Scientist: The target is a disease resistance protein from the mimosoid clade: MQNGTVAPNVEAIVLDLKDSQRRSPLKVEALSRMRKLRLLIFRNVEFFGVLKDLSWELQHISWHRYPFTSLPSSYRPYNLRELILPDSCITSIWDEKKIPNSSIMDMLKRFSLLKNMNLSGSKDLIKLPNFEGLPYLERLEIE

The starting nanobody, numbered sequentially like the target, is: DVQLVESGGGLVQPGGSLRLSCAASESISSIERMAWYRQGPGEQRELVAVITDDGDPNYADSVKGRFTISRDNAKNMVYLLMSNLRPEDTAVYYCNRQDRRPWGQGTQVTVSS

Colleague: Every structure and outcome here comes from computational prediction, not from an assay.

Scientist: Does the design with E32K and D99N bind the target less well than our starting reference?

Colleague: No, it is predicted to bind better, and becomes the reference. In CDR1, Glu32 grazes target Asp19 and Arg22, while Lys32 has no steady contact. In CDR3, Asp99 only brushes target Arg65 and Pro67, whereas Asn99 packs against Pro67. A neutral side chain may suit that proline ring better, but either replacement could be responsible.

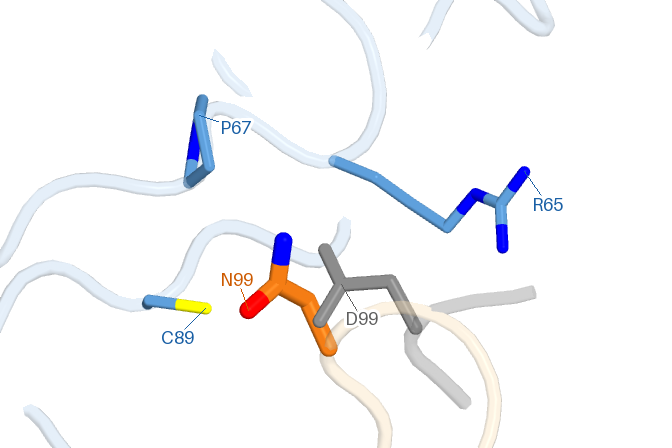
D99N is shown near target Arg65, Pro67 and Cys89, with the old side chain gray, the new one orange and target residues blue. Throughout, dashed lines are the polar contacts of just the one model drawn; the text counts only contacts that most of the models share.

Scientist: Any binding penalty from D53N with R101S?

Colleague: None is predicted, and no bonus either, so the reference stays. In CDR2, Asn53 gives up the aspartate's salt bridge to target Arg22. In CDR3, Ser101 loses the arginine's hydrogen bond to the backbone of target Gly121. It still rests against target Lys123, though, and trades a salt bridge with Asp124 for a hydrogen bond, which may cushion the change.

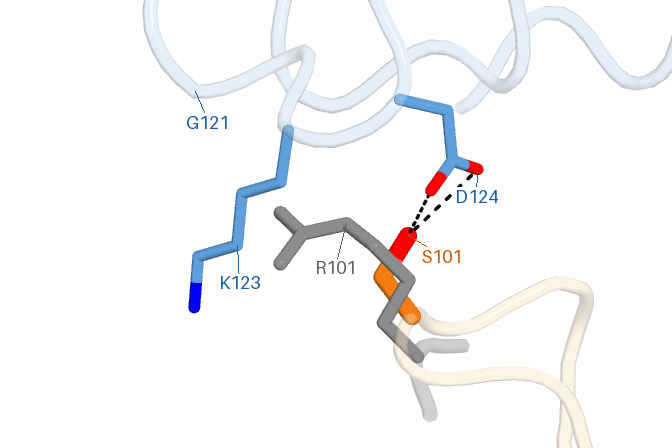
R101S is shown with target Gly121, Lys123 and Asp124.

Scientist: Would swapping the reference for the design with D53Q and N58L improve our hit?

Colleague: No, it's a lateral change in the predictions, and neither replacement is kept. Gln53 also forfeits the bridge to target Arg22. In CDR2, Asn58 hydrogen-bonds to target Ser24 and lies against Pro25 and Phe48, while Leu58 simply packs against Ser24 and Phe48. Binder Arg100 gains a salt bridge to target Asp19, so gains and losses may cancel.

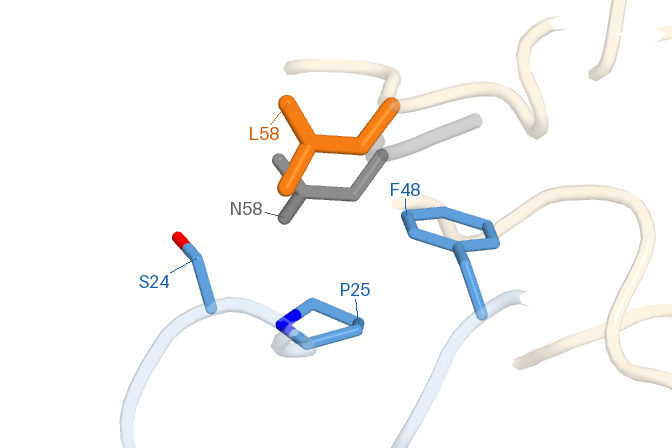
N58L is shown with target Ser24, Pro25 and Phe48.

Scientist: How do I31G and R33K alter the interaction with the target?

Colleague: The modelled interaction is enhanced, and both CDR1 replacements carry forward. Ile31 has no steady contact, and Gly31 only skims target Arg22. Lys33 keeps the arginine's salt bridge with target Glu46 and adds a hydrogen bond to the Arg23 backbone. Binder Arg97 also gains a bridge to target Asp19. These extra polar links plausibly help, though I can't divide the credit.

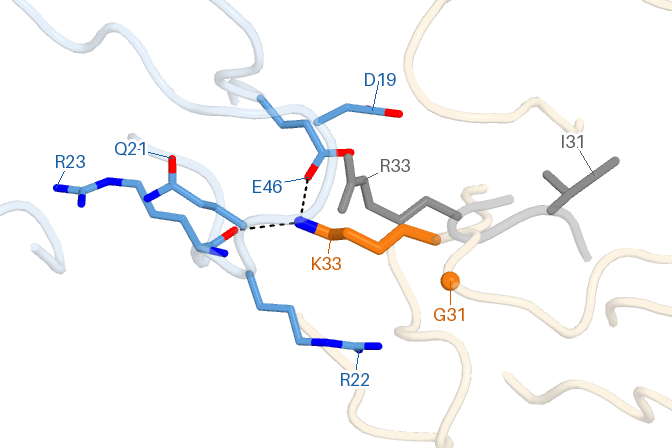
R33K and I31G are shown near target Asp19, Arg22, Arg23 and Glu46.

Scientist: Weaker or stronger: the binder with D54N and Y59N?

Colleague: Weaker, by prediction, so the reference stands. Both sit in CDR2. Asp54 forms a salt bridge with target Arg22, which neutral Asn54 hardly reaches. Position 59 only grazes target Phe48, as tyrosine or asparagine. The lost charge pair could matter here, but so could an effect of removing the tyrosine that the contacts don't reveal.

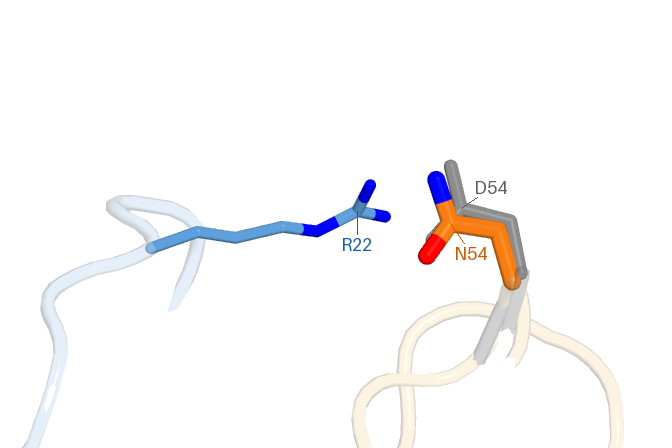
D54N is shown with target Arg22.

Scientist: Does the design with K33R and T52D bind less well than the reference?

Colleague: No, it is expected to bind about as well, and the reference is unchanged. Arg33 makes the same links as Lys33, to target Glu46 and the Arg23 backbone, so either positive side chain seems to serve. In CDR2, Thr52 scarcely meets target Arg22 and Asp52 has no steady partner, leaving little gained or lost.

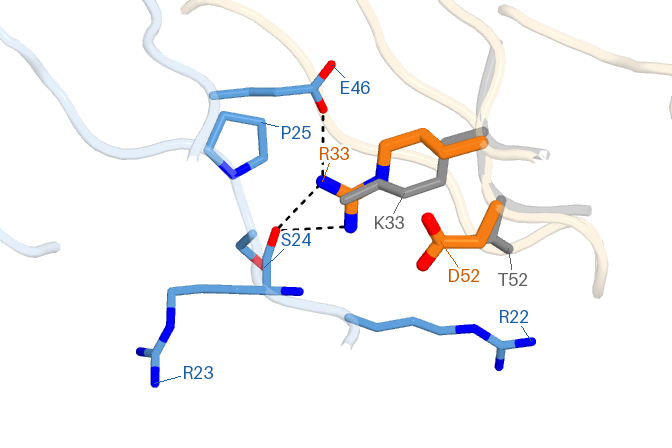
K33R and T52D are shown near target Arg22, Arg23 and Glu46.

Scientist: Any binding penalty from T52D paired with Q98G?

Colleague: No computed penalty, and no bonus, so neither is adopted. This time Asp52 forms a salt bridge with target Arg22. In CDR3, Gly98 loses the glutamine's packing and hydrogen bond with target Glu46, but keeps its backbone hydrogen bond to Arg65, which needs no side chain. Binder Lys33 also loses its bridge to Glu46. The new charge pair may offset these losses.

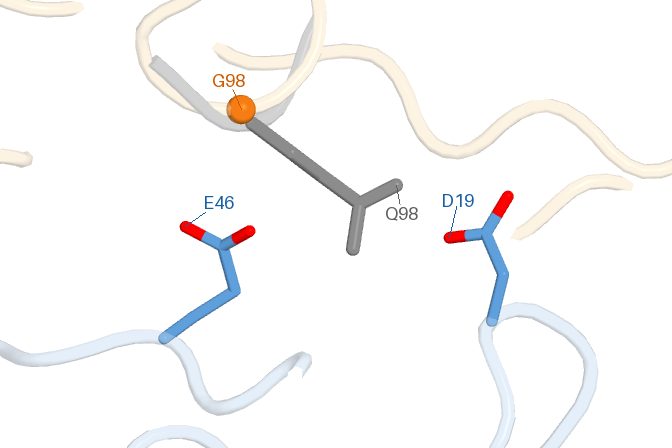
Q98G is shown with target Asp19 and Glu46.

Scientist: Would swapping the reference for the design with T52D and N99W improve our hit?

Colleague: Yes, a large predicted improvement, making this the new reference. Position 52 only brushes target Arg22, before and after. Asn99 makes just glancing contact in the outgoing reference, while Trp99 packs against target Pro67 and Cys89 and hydrogen-bonds to Glu46. Binder framework residues Tyr37 and Leu47 also engage Glu46, although Lys33 loses its bridge there. Tryptophan offers a broad ring and a hydrogen-bond donor together, which plausibly suits this mixed surface, though this design doesn't isolate it.

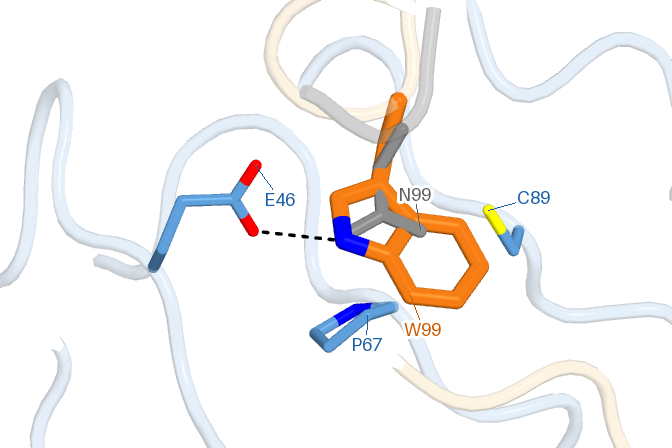
N99W is shown with target Glu46, Pro67 and Cys89.

Scientist: How do D54Q and W99V alter the interaction?

Colleague: The predicted interaction is greatly diminished, so we keep the reference. Val99 still touches target Pro67 and Cys89, but its side chain cannot hydrogen-bond to Glu46, and binder Tyr37 loses hold of that glutamate too. Gln54 gives up the aspartate's packing and salt bridge with target Arg22. Hydrophobic contact alone may be insufficient at 99, but both replacements could contribute.

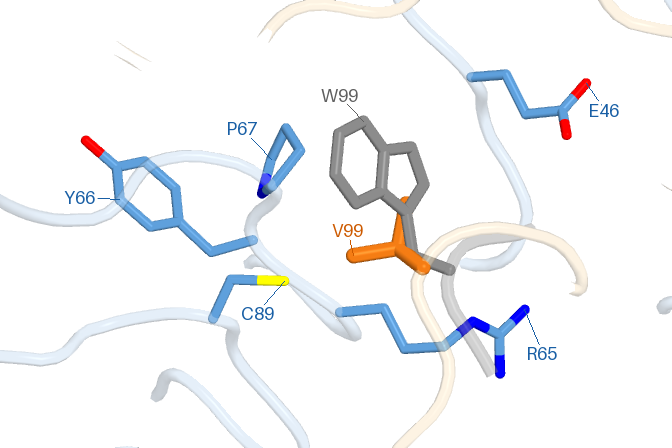
W99V is shown near target Glu46, Pro67 and Cys89.

Scientist: Weaker or stronger: the binder with N58D and W99Y?

Colleague: Far weaker in the prediction, and both are dropped. The complex can't be modelled confidently, so the new contacts are unknown. In the reference, Asn58 lies against target Ser24, Pro25 and Phe48, a largely nonpolar patch where a charge may be costly. Tyr99 might also fail to match the tryptophan's reach across target Glu46, Pro67 and Cys89.

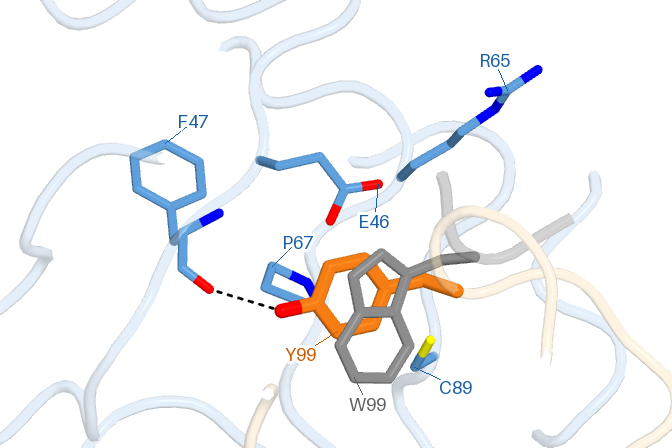
W99Y is shown with target Glu46, Arg65, Pro67 and Cys89.

Scientist: Does the design with K33R and D54T bind less well than the reference?

Colleague: No, it is predicted to bind better, and takes over as the reference. Arg33 loses the lysine's packing against target Arg22, but hydrogen-bonds to the backbone of target Asn44 as well as that of Arg23. Thr54 stays against Arg22 without the aspartate's salt bridge. Arginine's branched tip may help by linking two target loops, and a negative charge at 54 appears dispensable here.

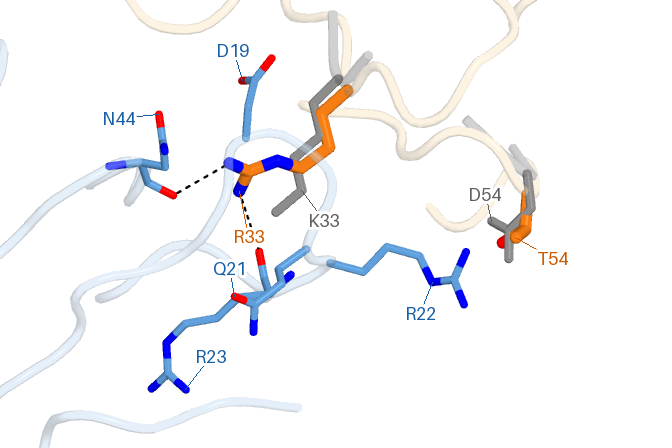
K33R and D54T are shown near target Arg22, Arg23 and Asn44.

Scientist: Any binding penalty from R33Q with D52T?

Colleague: None is computed, nor any bonus, so the reference holds. Thr52 sits against target Arg22 just as Asp52 does. Gln33 loses both of the arginine's bonds to the target backbone and only skims Arg23 and Glu46, while binder Thr54 loses its packing against Arg22. The contacts don't explain why this costs so little.

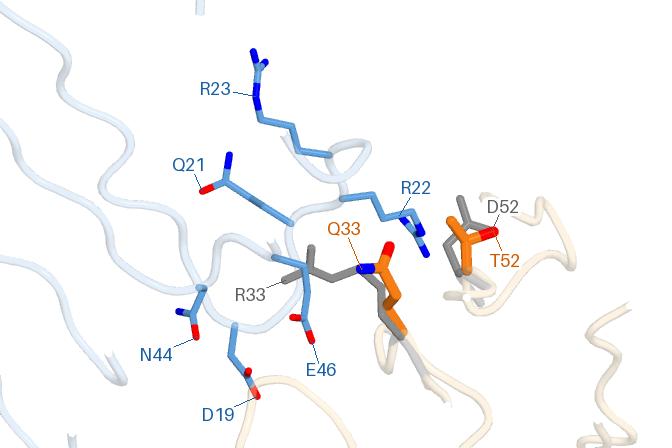
R33Q and D52T are shown near target Arg22, Arg23, Asn44 and Glu46.

Scientist: Would swapping the reference for the design with Q98M and R101Q improve our hit?

Colleague: No, a large predicted setback, and neither is kept. Met98 still touches target Glu46, but loses the glutamine's packing against target Asn44 and its backbone hydrogen bonds to Glu46 and Arg65. Gln101 keeps a bond to the backbone of target Ser88, loses Gly121 and Lys123, and trades the Asp124 salt bridge for a hydrogen bond. Binder Tyr37 and Leu47 also release Glu46. Since earlier designs tolerate Gly98 and Ser101, this wider loosening may matter more than either missing side chain.

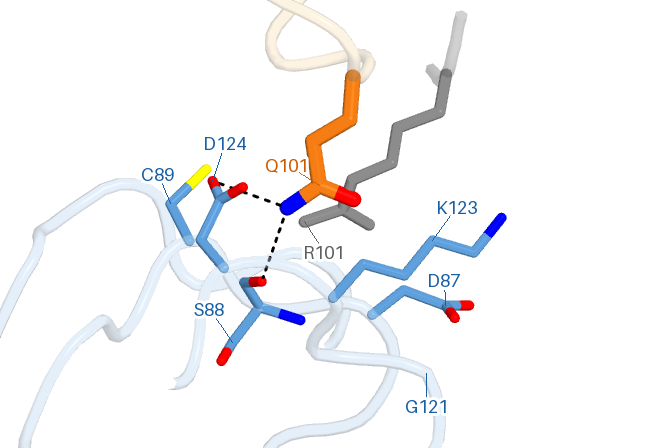
R101Q is shown near target Ser88, Gly121, Lys123 and Asp124.

Scientist: How do V50I and R101V alter the interaction?

Colleague: It is sharply diminished in the prediction, so the reference remains. No reliable binding arrangement emerges. In the reference, Val50 in CDR2 rests on target Pro25, where the larger isoleucine might crowd. A valine side chain at 101 cannot supply the arginine's hydrogen bonds to target Ser88 and Gly121 or its salt bridge to Asp124. Either could account for the drop.

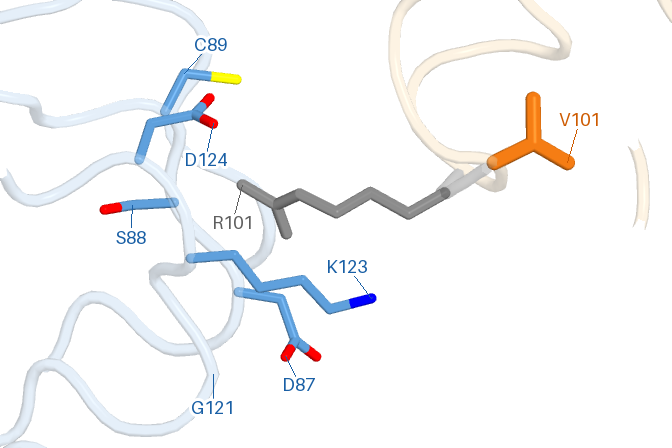
R101V is shown with target Ser88, Gly121, Lys123 and Asp124.

Scientist: Weaker or stronger: the binder with D52S and D53R?

Colleague: Much weaker, as computed, and neither carries forward. Again the binder can't be placed with confidence. In the reference, Asp52 packs against target Arg22 and Asp53 forms a salt bridge with it. Earlier designs tolerate neutral residues at both positions, so repulsion between binder Arg53 and target Arg22 is plausible, though Ser52 may contribute.

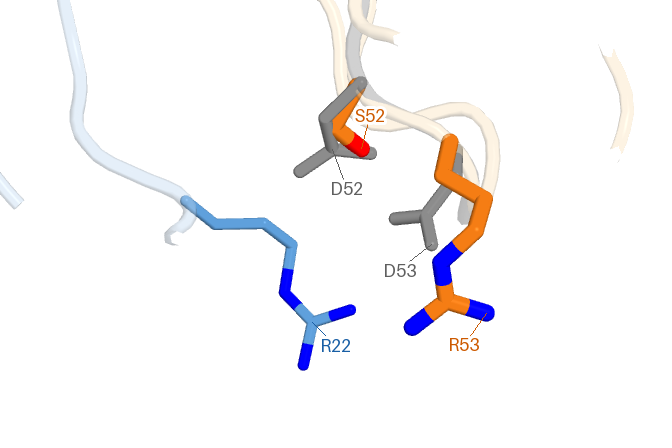
D52S and D53R are laid onto the earlier design's pose, with target Arg22 drawn.

Scientist: Which design is best overall?

Colleague: The reference established by K33R and D54T. It has a confidently modelled interface and is predicted to bind far better than the start. It carries I31G, E32K, T52D, D54T and D99W, with position 33 back at arginine: DVQLVESGGGLVQPGGSLRLSCAASESISSGKRMAWYRQGPGEQRELVAVIDDTGDPNYADSVKGRFTISRDNAKNMVYLLMSNLRPEDTAVYYCNRQWRRPWGQGTQVTVSS

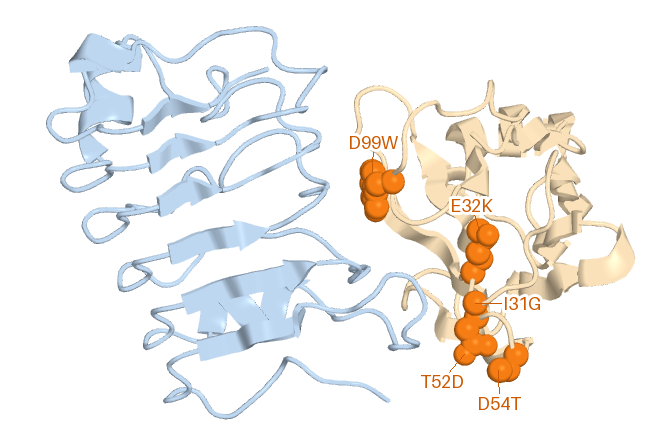
The whole final complex is shown with the target pale blue, the binder pale orange and side chains that differ from the start as orange spheres.

Scientist: What does this target want from a binder?

Colleague: The predictions favor a CDR3 that combines packing with polar bonds. Tryptophan at 99 covers target Arg65, Pro67 and Cys89 and bonds to Glu46, alongside binder Gln98 and Tyr37. Arginines at 97 and 100 pair with target Asp19, and another at 101 pairs with Asp124, although serine is tolerated there in one design.

Around target Arg22, they favor small polar or acidic residues at binder positions 52 to 54. Position 33 accepts long hydrogen-bond donors: arginine, lysine or glutamine. Binder Leu47, Val50, Asn58 and Ala60 offer an uncharged surface to target Pro25 and Phe48, while framework Gln44 and Asp61 make polar links to target Thr69 and Lys27, respectively.

They disfavor designs with valine or tyrosine at 99, arginine at 53, aspartate at 58, or the pairs D54N with Y59N, Q98M with R101Q, and V50I with R101V. Every replacement comes with a partner, so each warning about a single position remains an inference.